An arginine at the end of a helix in the target, an excisionase from Micrococcales, lay among the heavy- and light-chain loops of the starting antibody Fv. All structures and binding changes described here were computed by a model, and none was measured.

Target sequence: MPDTLTGRYVTQSTAAEYLNVTDRTIRNLIARGDLTGYRLGARAIRVDRAELDALLTPIPTAGDHR

Starting design: VH: EVQLVQSGAEVKKPGESLKISCKGSGYNFTRFRIGWVRQMPGKGLEWMGIINPAFSGTRYSPSFQGQVTISADKSITTAYLQWSSLKASDTAMYYCARFPYLLYGSGKLLWGQGTLVTVSS VL: DIVMTQTPLSSPVTLGQPASISCRSSQSLLFDNDKNLLSWLQQRPGQPPRLLIYEASNRASGVPDRFSGSGAGTDFTLKISRVEAEDVGVYYCMQSVQLPYTFGGGTKVEIK

Here is the predicted structure of the unmutated complex.
């Protein structure tokens, strides 16, 4: 199983693996707007890898807390 | 301090364009989404849409899709709401709000002071 | 869209007495079998909304402990244990489980 994402836009299942959550959690985050779902054709949904990285907020330090 | 400061009140005529602003300060602007909420005179709150400033990704309420444009300029930590052609029914108070990501800050919802838009013939 | 229904529409209350506001949603606000994504907002006359309660029961920073939220799923309550003059305003529930986010119709709290 790959430890890194292989493209800019990834499947919901790859996004789930990356964040160590379920596919359902990814769909729910898309539904609430915390992630953007991009349509590929009529049924396929993709997620931007950069947006996944942005969800991973570092633990604040004195200079980074905003 | 953390705050959202909106542009001042507007008085416009039907058919005119308008762009109002919401400037965030005191926090990392690209770590939060900015949403817009309408309150018509004497009425409740209506969610209009949201933008992720880091990626300029927008989502609109179906009621507002195609009616307004939400945008952001992260270099000046500012979000915008704009109309290409105002209607009298656009008369309302417009709030911006900082919408946190669930995983890391549900309690960090913060509201701007509002911008009154009056559209009259 | 998730429909949010608040009752009552108006709650006139004697100063120092409790107030209770109900919010019901057309579908569950439980996110991932974990958190109920229901917020309570206060809007004092002439002011913007202010976050009071998030995730059904957590008080936001600076909110007095006379405000409490409870409930789960589709049925939620905001209580003010002893209403003070500064509590006059309109209270809204808001769901943030899915877009579009939606609000209840508001409950006006006033001193009688």
């Amino acid at each position: 199983m790959p430890d890194t994402l292989t493209g800019r836009y990834v499947t919901q299942s790859t996004a789930a693996e990356y964040l160590n959550v379920t596919d359902r959690t990814i769909r729910n985050l898309i539904a609430r707007g915390d992630l953007t779902g991009y349509r590929l054709g009529a049924r396929a949904i993709r997620v931007d890898r950069a947006e996944l990285d942005a969800l991973l907020t570092p633990i604040p330090t004195a200079g980074d807390h905003r | 301090e953390v705050q959202l400061v909106q542009s001042g009140a507007e008085v416009k005529k039907p058919g005119e364009s308008l762009k109002i602003s919401c400037k965030g300060s005191g926090y990392n602007f690209t770590r939060f989404r900015i949403g817009w909420v309408r309150q018509m005179p004497g009425k409740g709150l209506e969610w209009m849409g949201i933008i992720n400033p880091a990626f300029s990704g927008t989502r609109y309420s179906p009621s507002f899709q195609g009616q307004v444009t939400i945008s952001a300029d992260k270099s000046i930590t500012t979000a915008y709401l704009q109309w290409s052609s105002l209607k009298a029914s656009d008369t309302a108070m417009y709030y911006c709000a900082r919408f946190p990501y669930l995983l890391y800050g549900s309690g960090k919802l913060l509201w701007g002071q509002g911008t009154l838009v009056t559209v009259s013939s | 869209d998730i429909v949010m229904t608040q009752t009552p529409l108006s709650s006139p209350v004697t100063l120092g007495q409790p107030a209770s506001i109900s919010c019901r949603s057309s579908q569950s606000l439980l996110f991932d079998n974990d958190k109920n994504l229901l917020s309570w907002l206060q809007q004092r006359p002439g002011q913007p909304p202010r976050l009071l309660i998030y995730e059904a029961s957590n008080r936001a920073s600076g909110v007095p402990d006379r405000f409490s939220g409870s409930g789960a799923g589709t049925d939620f309550t905001l209580k003010i244990s002893r209403v003070e003059a500064e509590d006059v305003g309109v209270y809204y529930c808001m769901q943030s489980v899915q877009l579009p986010y939606t609000f209840g119709g508001g409950t006006k709290v006033e001193i009688k």

That arginine was target Arg32. Binder residues are marked heavy or light and numbered sequentially along each chain. Each variant was built on and compared with the template, the best design up to that point.

Light Tyr101Ile replaced a CDR-L3 tyrosine that hydrogen-bonded to the backbone of target Arg32. The variant was far inferior by the score and was discarded. It could not be placed reliably on the target, which suggested that the tyrosine helped anchor the complex through a bond that isoleucine cannot make.

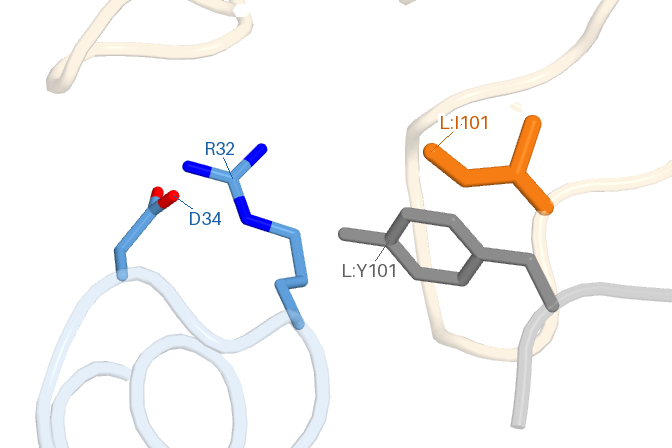
Light Tyr101Ile, with the old side chain in gray, the new one in orange, and target Arg32 and Asp34 in blue. Each close-up shows one of several predicted models, with close polar atoms joined by dashes; the text counts only contacts that most of the models share.

Light Asp32Thr altered a CDR-L1 residue that hydrogen-bonded to target Thr25 and Asn28. Predicted binding was essentially unchanged, and the template stood. Threonine kept the bond to Thr25, lost the one to Asn28 and touched target Arg24, so another small polar residue appeared adequate here.

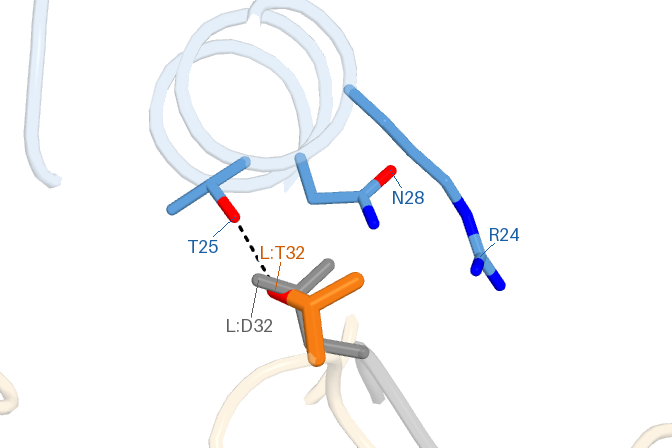
Light Asp32Thr beside target Arg24, Thr25 and Asn28.

Heavy Arg31Ser was paired with light Leu99Ile. The arginine only grazed target residues 56 to 58, while the leucine lay against target Arg32 and Gly33 and shared a backbone hydrogen bond with Ala31. The variant was level with the template by the score and was not adopted. Serine made no lasting contact, and isoleucine lost Gly33 but preserved the backbone bond and the Arg32 contact. A new bond from heavy Arg59 to the backbone of target Ile30 may have offset the losses.

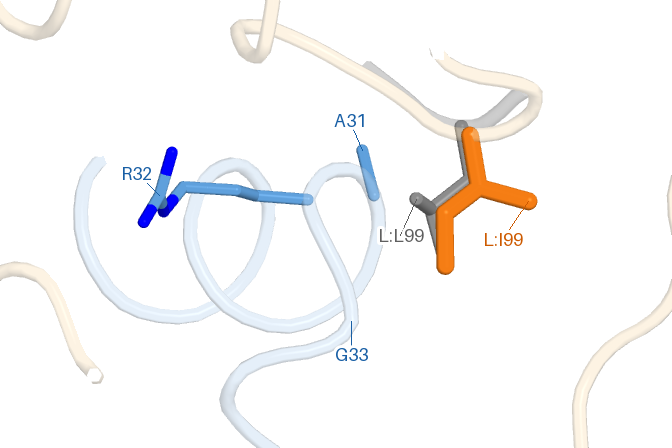
Light Leu99Ile with target Ala31, Arg32 and Gly33.

Light Ser96Asp changed a CDR-L3 residue that hydrogen-bonded to target Arg32 through both backbone and side chain. The mutation was predicted to boost binding, and this variant became the template. Aspartate retained the backbone bond and formed a salt bridge with the arginine. The gain probably came from meeting a positive guanidinium group with a carboxylate in place of a neutral hydroxyl.

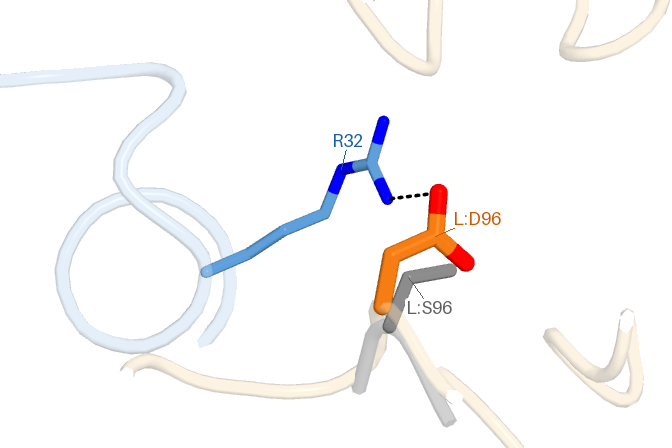
Light Ser96Asp next to target Arg32.

In CDR-H3, heavy Leu102Glu replaced a leucine that rested against target Arg32 and bonded through its backbone to target Asp34. This variant was expected to be a weaker binder and was set aside. The glutamate contacted target Thr57 instead of pairing with the arginine, and heavy Pro100 lost its backbone bond to Arg32. Repulsion from Asp34 and the loss of nonpolar cover over the arginine were plausible causes.

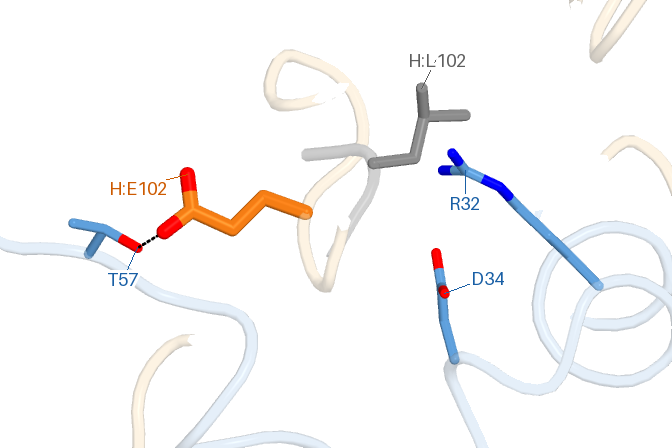
Heavy Leu102Glu among target Arg32, Asp34 and Thr57.

Light Asp32Leu and light Tyr101Ala were introduced together. In the template, the aspartate bonded to target Thr25, and the tyrosine both leaned on target Arg32 and bonded to its backbone. The pair was predicted to destabilize the complex severely and was dropped. Leucine touched target Thr25 and Asn28, alanine held no contact, and the Fv shifted on the target. The earlier result at light position 101 pointed to loss of the tyrosine, although the leucine may have contributed.

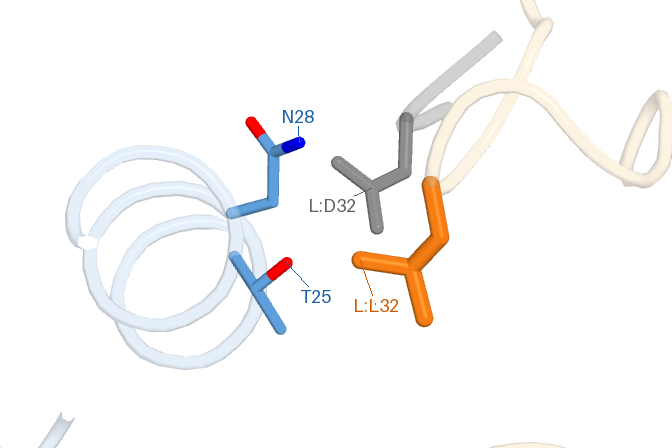
Light Asp32Leu with target Thr25 and Asn28.

Heavy Tyr104Phe removed the hydroxyl from a residue that bonded to the backbone of target Ala54 and lay against Thr57. No appreciable change in binding was predicted, so tyrosine stayed. Phenylalanine gave up the hydrogen bond but contacted target Leu55 and Thr57, implying that the hydroxyl was dispensable.

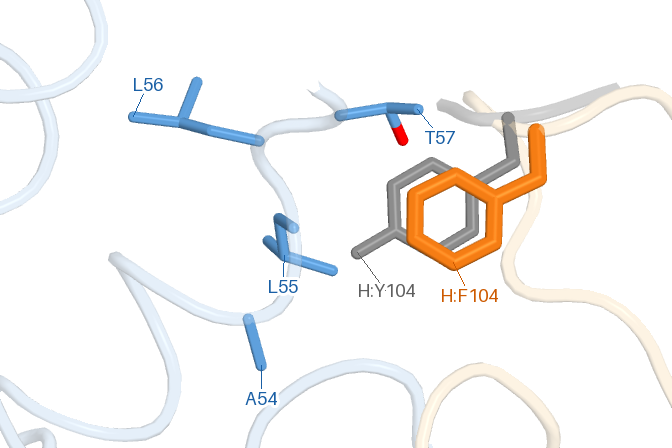
Heavy Tyr104Phe alongside target Ala54, Leu55, Leu56 and Thr57.

Light Phe31Asn and light Tyr101Pro replaced, respectively, a ring lying on target Asn28 and Leu29 and the tyrosine that held target Arg32. Together they were predicted to impair binding greatly, and neither was kept. No dependable binding orientation emerged. Removal of the tyrosine could again have sufficed, but its effect was inseparable from the missing phenyl ring and from any backbone strain caused by proline.

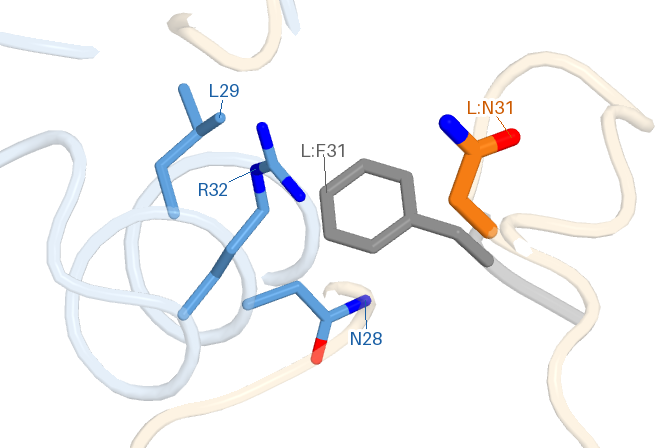
Light Phe31Asn, overlaid on the template's pose, with target Asn28, Leu29 and Arg32.

Light Asn33Glu, at a position without persistent target contact, was combined with light Gln98Trp, at one that touched target Ala31. By the score the variant was far inferior, and the template was retained. Glutamate nevertheless formed a salt bridge with target Arg24, and tryptophan still touched Ala31. Light Tyr101 no longer leaned on target Arg32 and heavy Tyr104 lost its bond to target Ala54, but the contacts did not readily explain so large a decline.

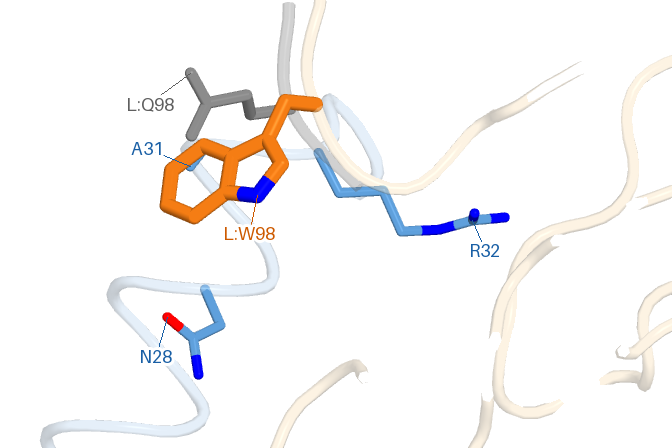
Light Gln98Trp near target Asn28, Ala31 and Arg32.

Light Leu99Asp put a charge in place of the leucine that covered target Arg32 and Gly33 and bonded backbone to backbone with Ala31. It was predicted to diminish binding and was not carried forward. Only the backbone bond survived, and heavy Pro100 and light Leu37 also lost contacts with the arginine. Since isoleucine had been tolerated, this position seemed to favor an aliphatic side chain, even beside a positive charge.

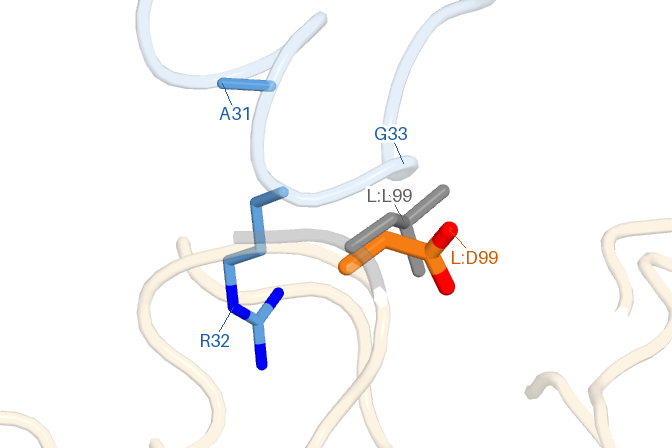
Light Leu99Asp beside target Ala31, Arg32 and Gly33.

Heavy Tyr104His and light Leu37Gly changed the tyrosine at target Ala54 and Thr57 and a leucine flanking target Arg32. The variant was expected to bind about as well as the template, which remained in place. Histidine hydrogen-bonded to target Thr57 and the Leu55 backbone, glycine made no stable contact, and heavy Leu102 reached target Leu29. Either both mutations were harmless or their effects cancelled.

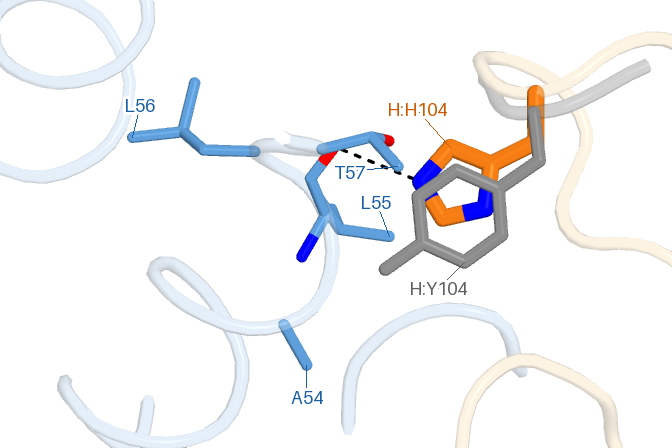
Heavy Tyr104His with target Ala54, Leu55, Leu56 and Thr57.

Light Asp96Gln with light Val97Asp moved the negative charge one position along CDR-L3, from the salt-bridge partner of target Arg32 to a residue that merely brushed target Asn28, Ala31 and Arg32. A much weaker binder was expected, and the variant was rejected. Glutamine kept only the backbone bond, and the new aspartate remained peripheral. The carboxylate apparently had to be positioned to reach the arginine, since the same net charge did not preserve the salt bridge.

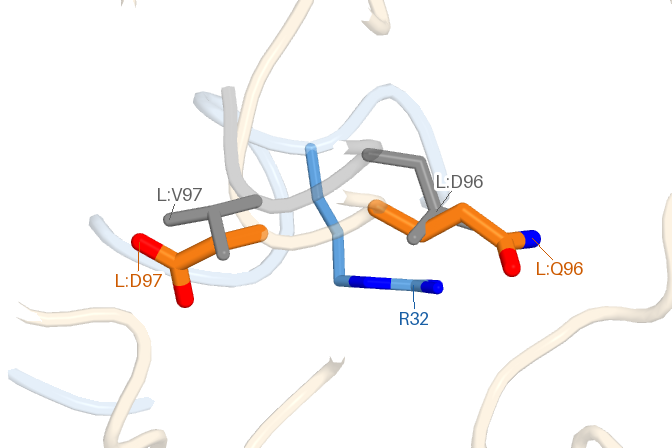
Light Asp96Gln and light Val97Asp around target Arg32.

Heavy Leu102Tyr was accompanied by heavy Lys108Gln. The leucine contacted target Arg32 and Asp34, whereas the lysine scarcely reached target Arg66. This variant was superior by the score and became the template. Tyrosine preserved the leucine's contacts and extended to target Leu29, while glutamine had no regular partner. Light Phe31 also regained contact with target Arg32, and light Asp32 its bond to target Asn28. Broader packing by the ring was a reasonable explanation, but neither mutation was tested alone.

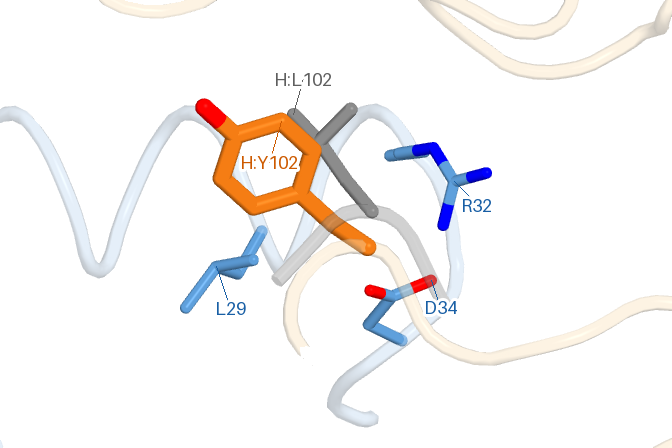
Heavy Leu102Tyr among target Leu29, Arg32 and Asp34.

Heavy Leu103Tyr enlarged the neighboring residue, which had only marginal contact with target Leu55. The mutation was predicted to stabilize the complex and was taken into the template. The new ring settled against target Leu29, while heavy Tyr102 gave up that contact. It may have filled the space over this hydrophobic residue more fully, although the exchange of contacts alone did not establish why it helped.

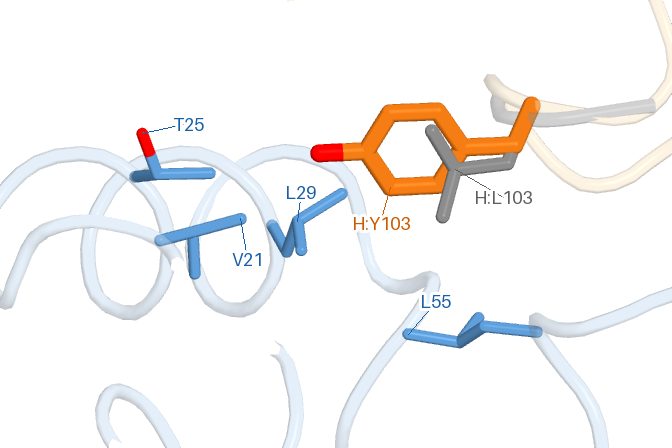
Heavy Leu103Tyr with target Val21, Thr25, Leu29 and Leu55.

Heavy Tyr101Phe modified a ring that lay across target Asp34, Ala54 and Leu55. The two designs were comparable by the score, and tyrosine was kept. Phenylalanine still contacted Asp34 and Leu55, though both it and heavy Phe55 lost touch with Ala54. The ring therefore seemed to matter more than its hydroxyl.

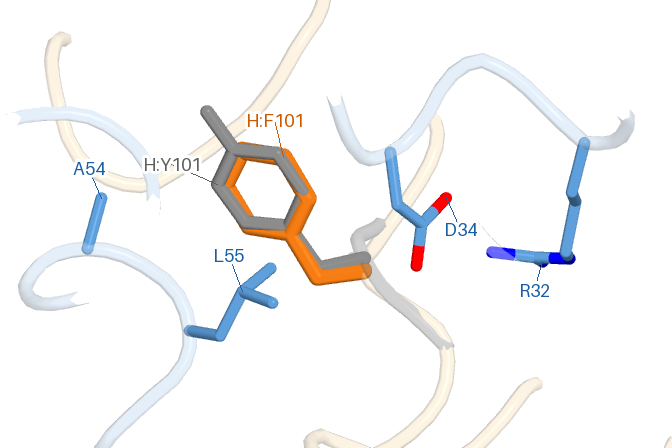
Heavy Tyr101Phe near target Arg32, Asp34, Ala54 and Leu55.

Light Phe31Tyr added a hydroxyl to the ring seated on target Asn28, Leu29 and Arg32. It was predicted to impair binding, so phenylalanine remained. Tyrosine hydrogen-bonded to the backbones of Asn28 and Leu29 but no longer packed against Leu29. The new bonds probably did not repay the lost nonpolar contact and the cost of removing water from the hydroxyl.

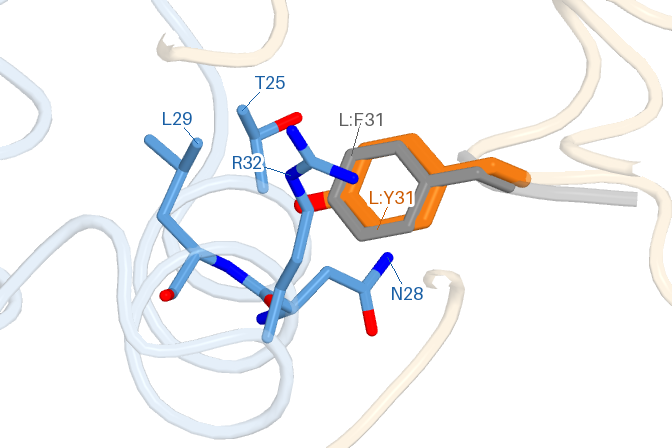
Light Phe31Tyr beside target Thr25, Asn28, Leu29 and Arg32.

Heavy Tyr101Pro and light Asp96Ser replaced the ring over target Asp34, Ala54 and Leu55 and the aspartate paired with target Arg32. The combination was predicted to diminish binding and was not adopted. Proline made only glancing contacts, and serine kept the backbone bond without the salt bridge. Reversing the earlier gain at light position 96 likely contributed, leaving the share due to proline uncertain.

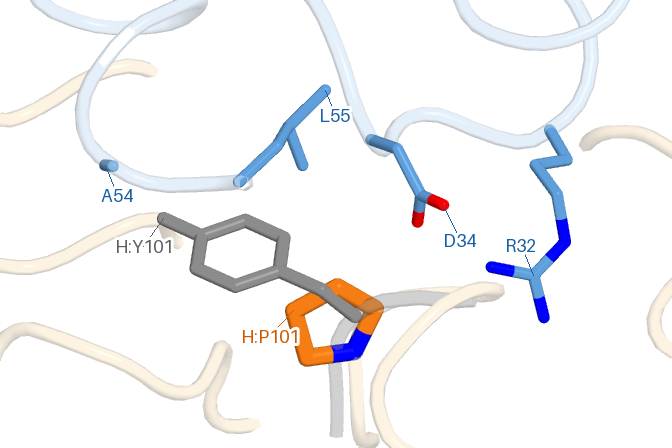
Heavy Tyr101Pro with target Arg32, Asp34, Ala54 and Leu55.

The best design overall carried light Ser96Asp together with heavy Leu102Tyr, Leu103Tyr and Lys108Gln. It was far superior to the starting design by the score, and its interface was modelled with confidence.

Final design: VH: EVQLVQSGAEVKKPGESLKISCKGSGYNFTRFRIGWVRQMPGKGLEWMGIINPAFSGTRYSPSFQGQVTISADKSITTAYLQWSSLKASDTAMYYCARFPYYYYGSGQLLWGQGTLVTVSS VL: DIVMTQTPLSSPVTLGQPASISCRSSQSLLFDNDKNLLSWLQQRPGQPPRLLIYEASNRASGVPDRFSGSGAGTDFTLKISRVEAEDVGVYYCMQDVQLPYTFGGGTKVEIK

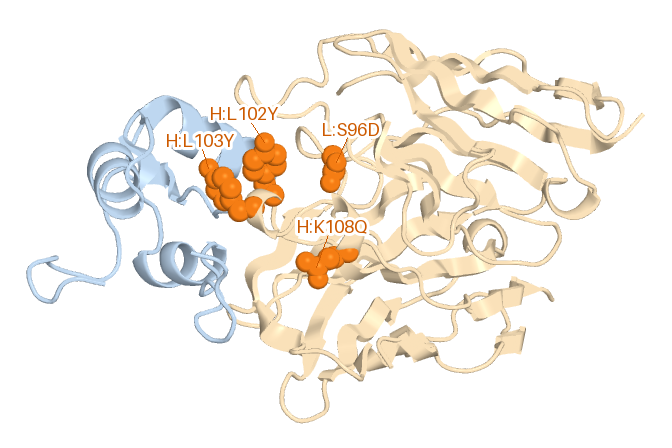
The whole final complex, with the target in pale blue, the binder in pale orange, and side chains that differ from the start as orange spheres.

The predictions favored a binder that surrounded target Arg32, with an aspartate at light 96 for the salt bridge, a tyrosine at light 101 bonded to the arginine's backbone, and uncharged packing from an aliphatic residue at light 99 and a bulky one, such as tyrosine, at heavy 102. They also favored aromatic cover of the adjoining hydrophobic surface, with light Phe31 and heavy Tyr103 on target Leu29, and tyrosine or phenylalanine at heavy 101 on target Leu55. Heavy 104 accommodated other rings, and light 32 accepted either aspartate or threonine. The changes to avoid, on the same predictions, were replacing light Tyr101, displacing the charge from light 96, placing acids at light 99 or heavy 102, adding a hydroxyl to light Phe31, and combining glutamate at light 33 with tryptophan at light 98.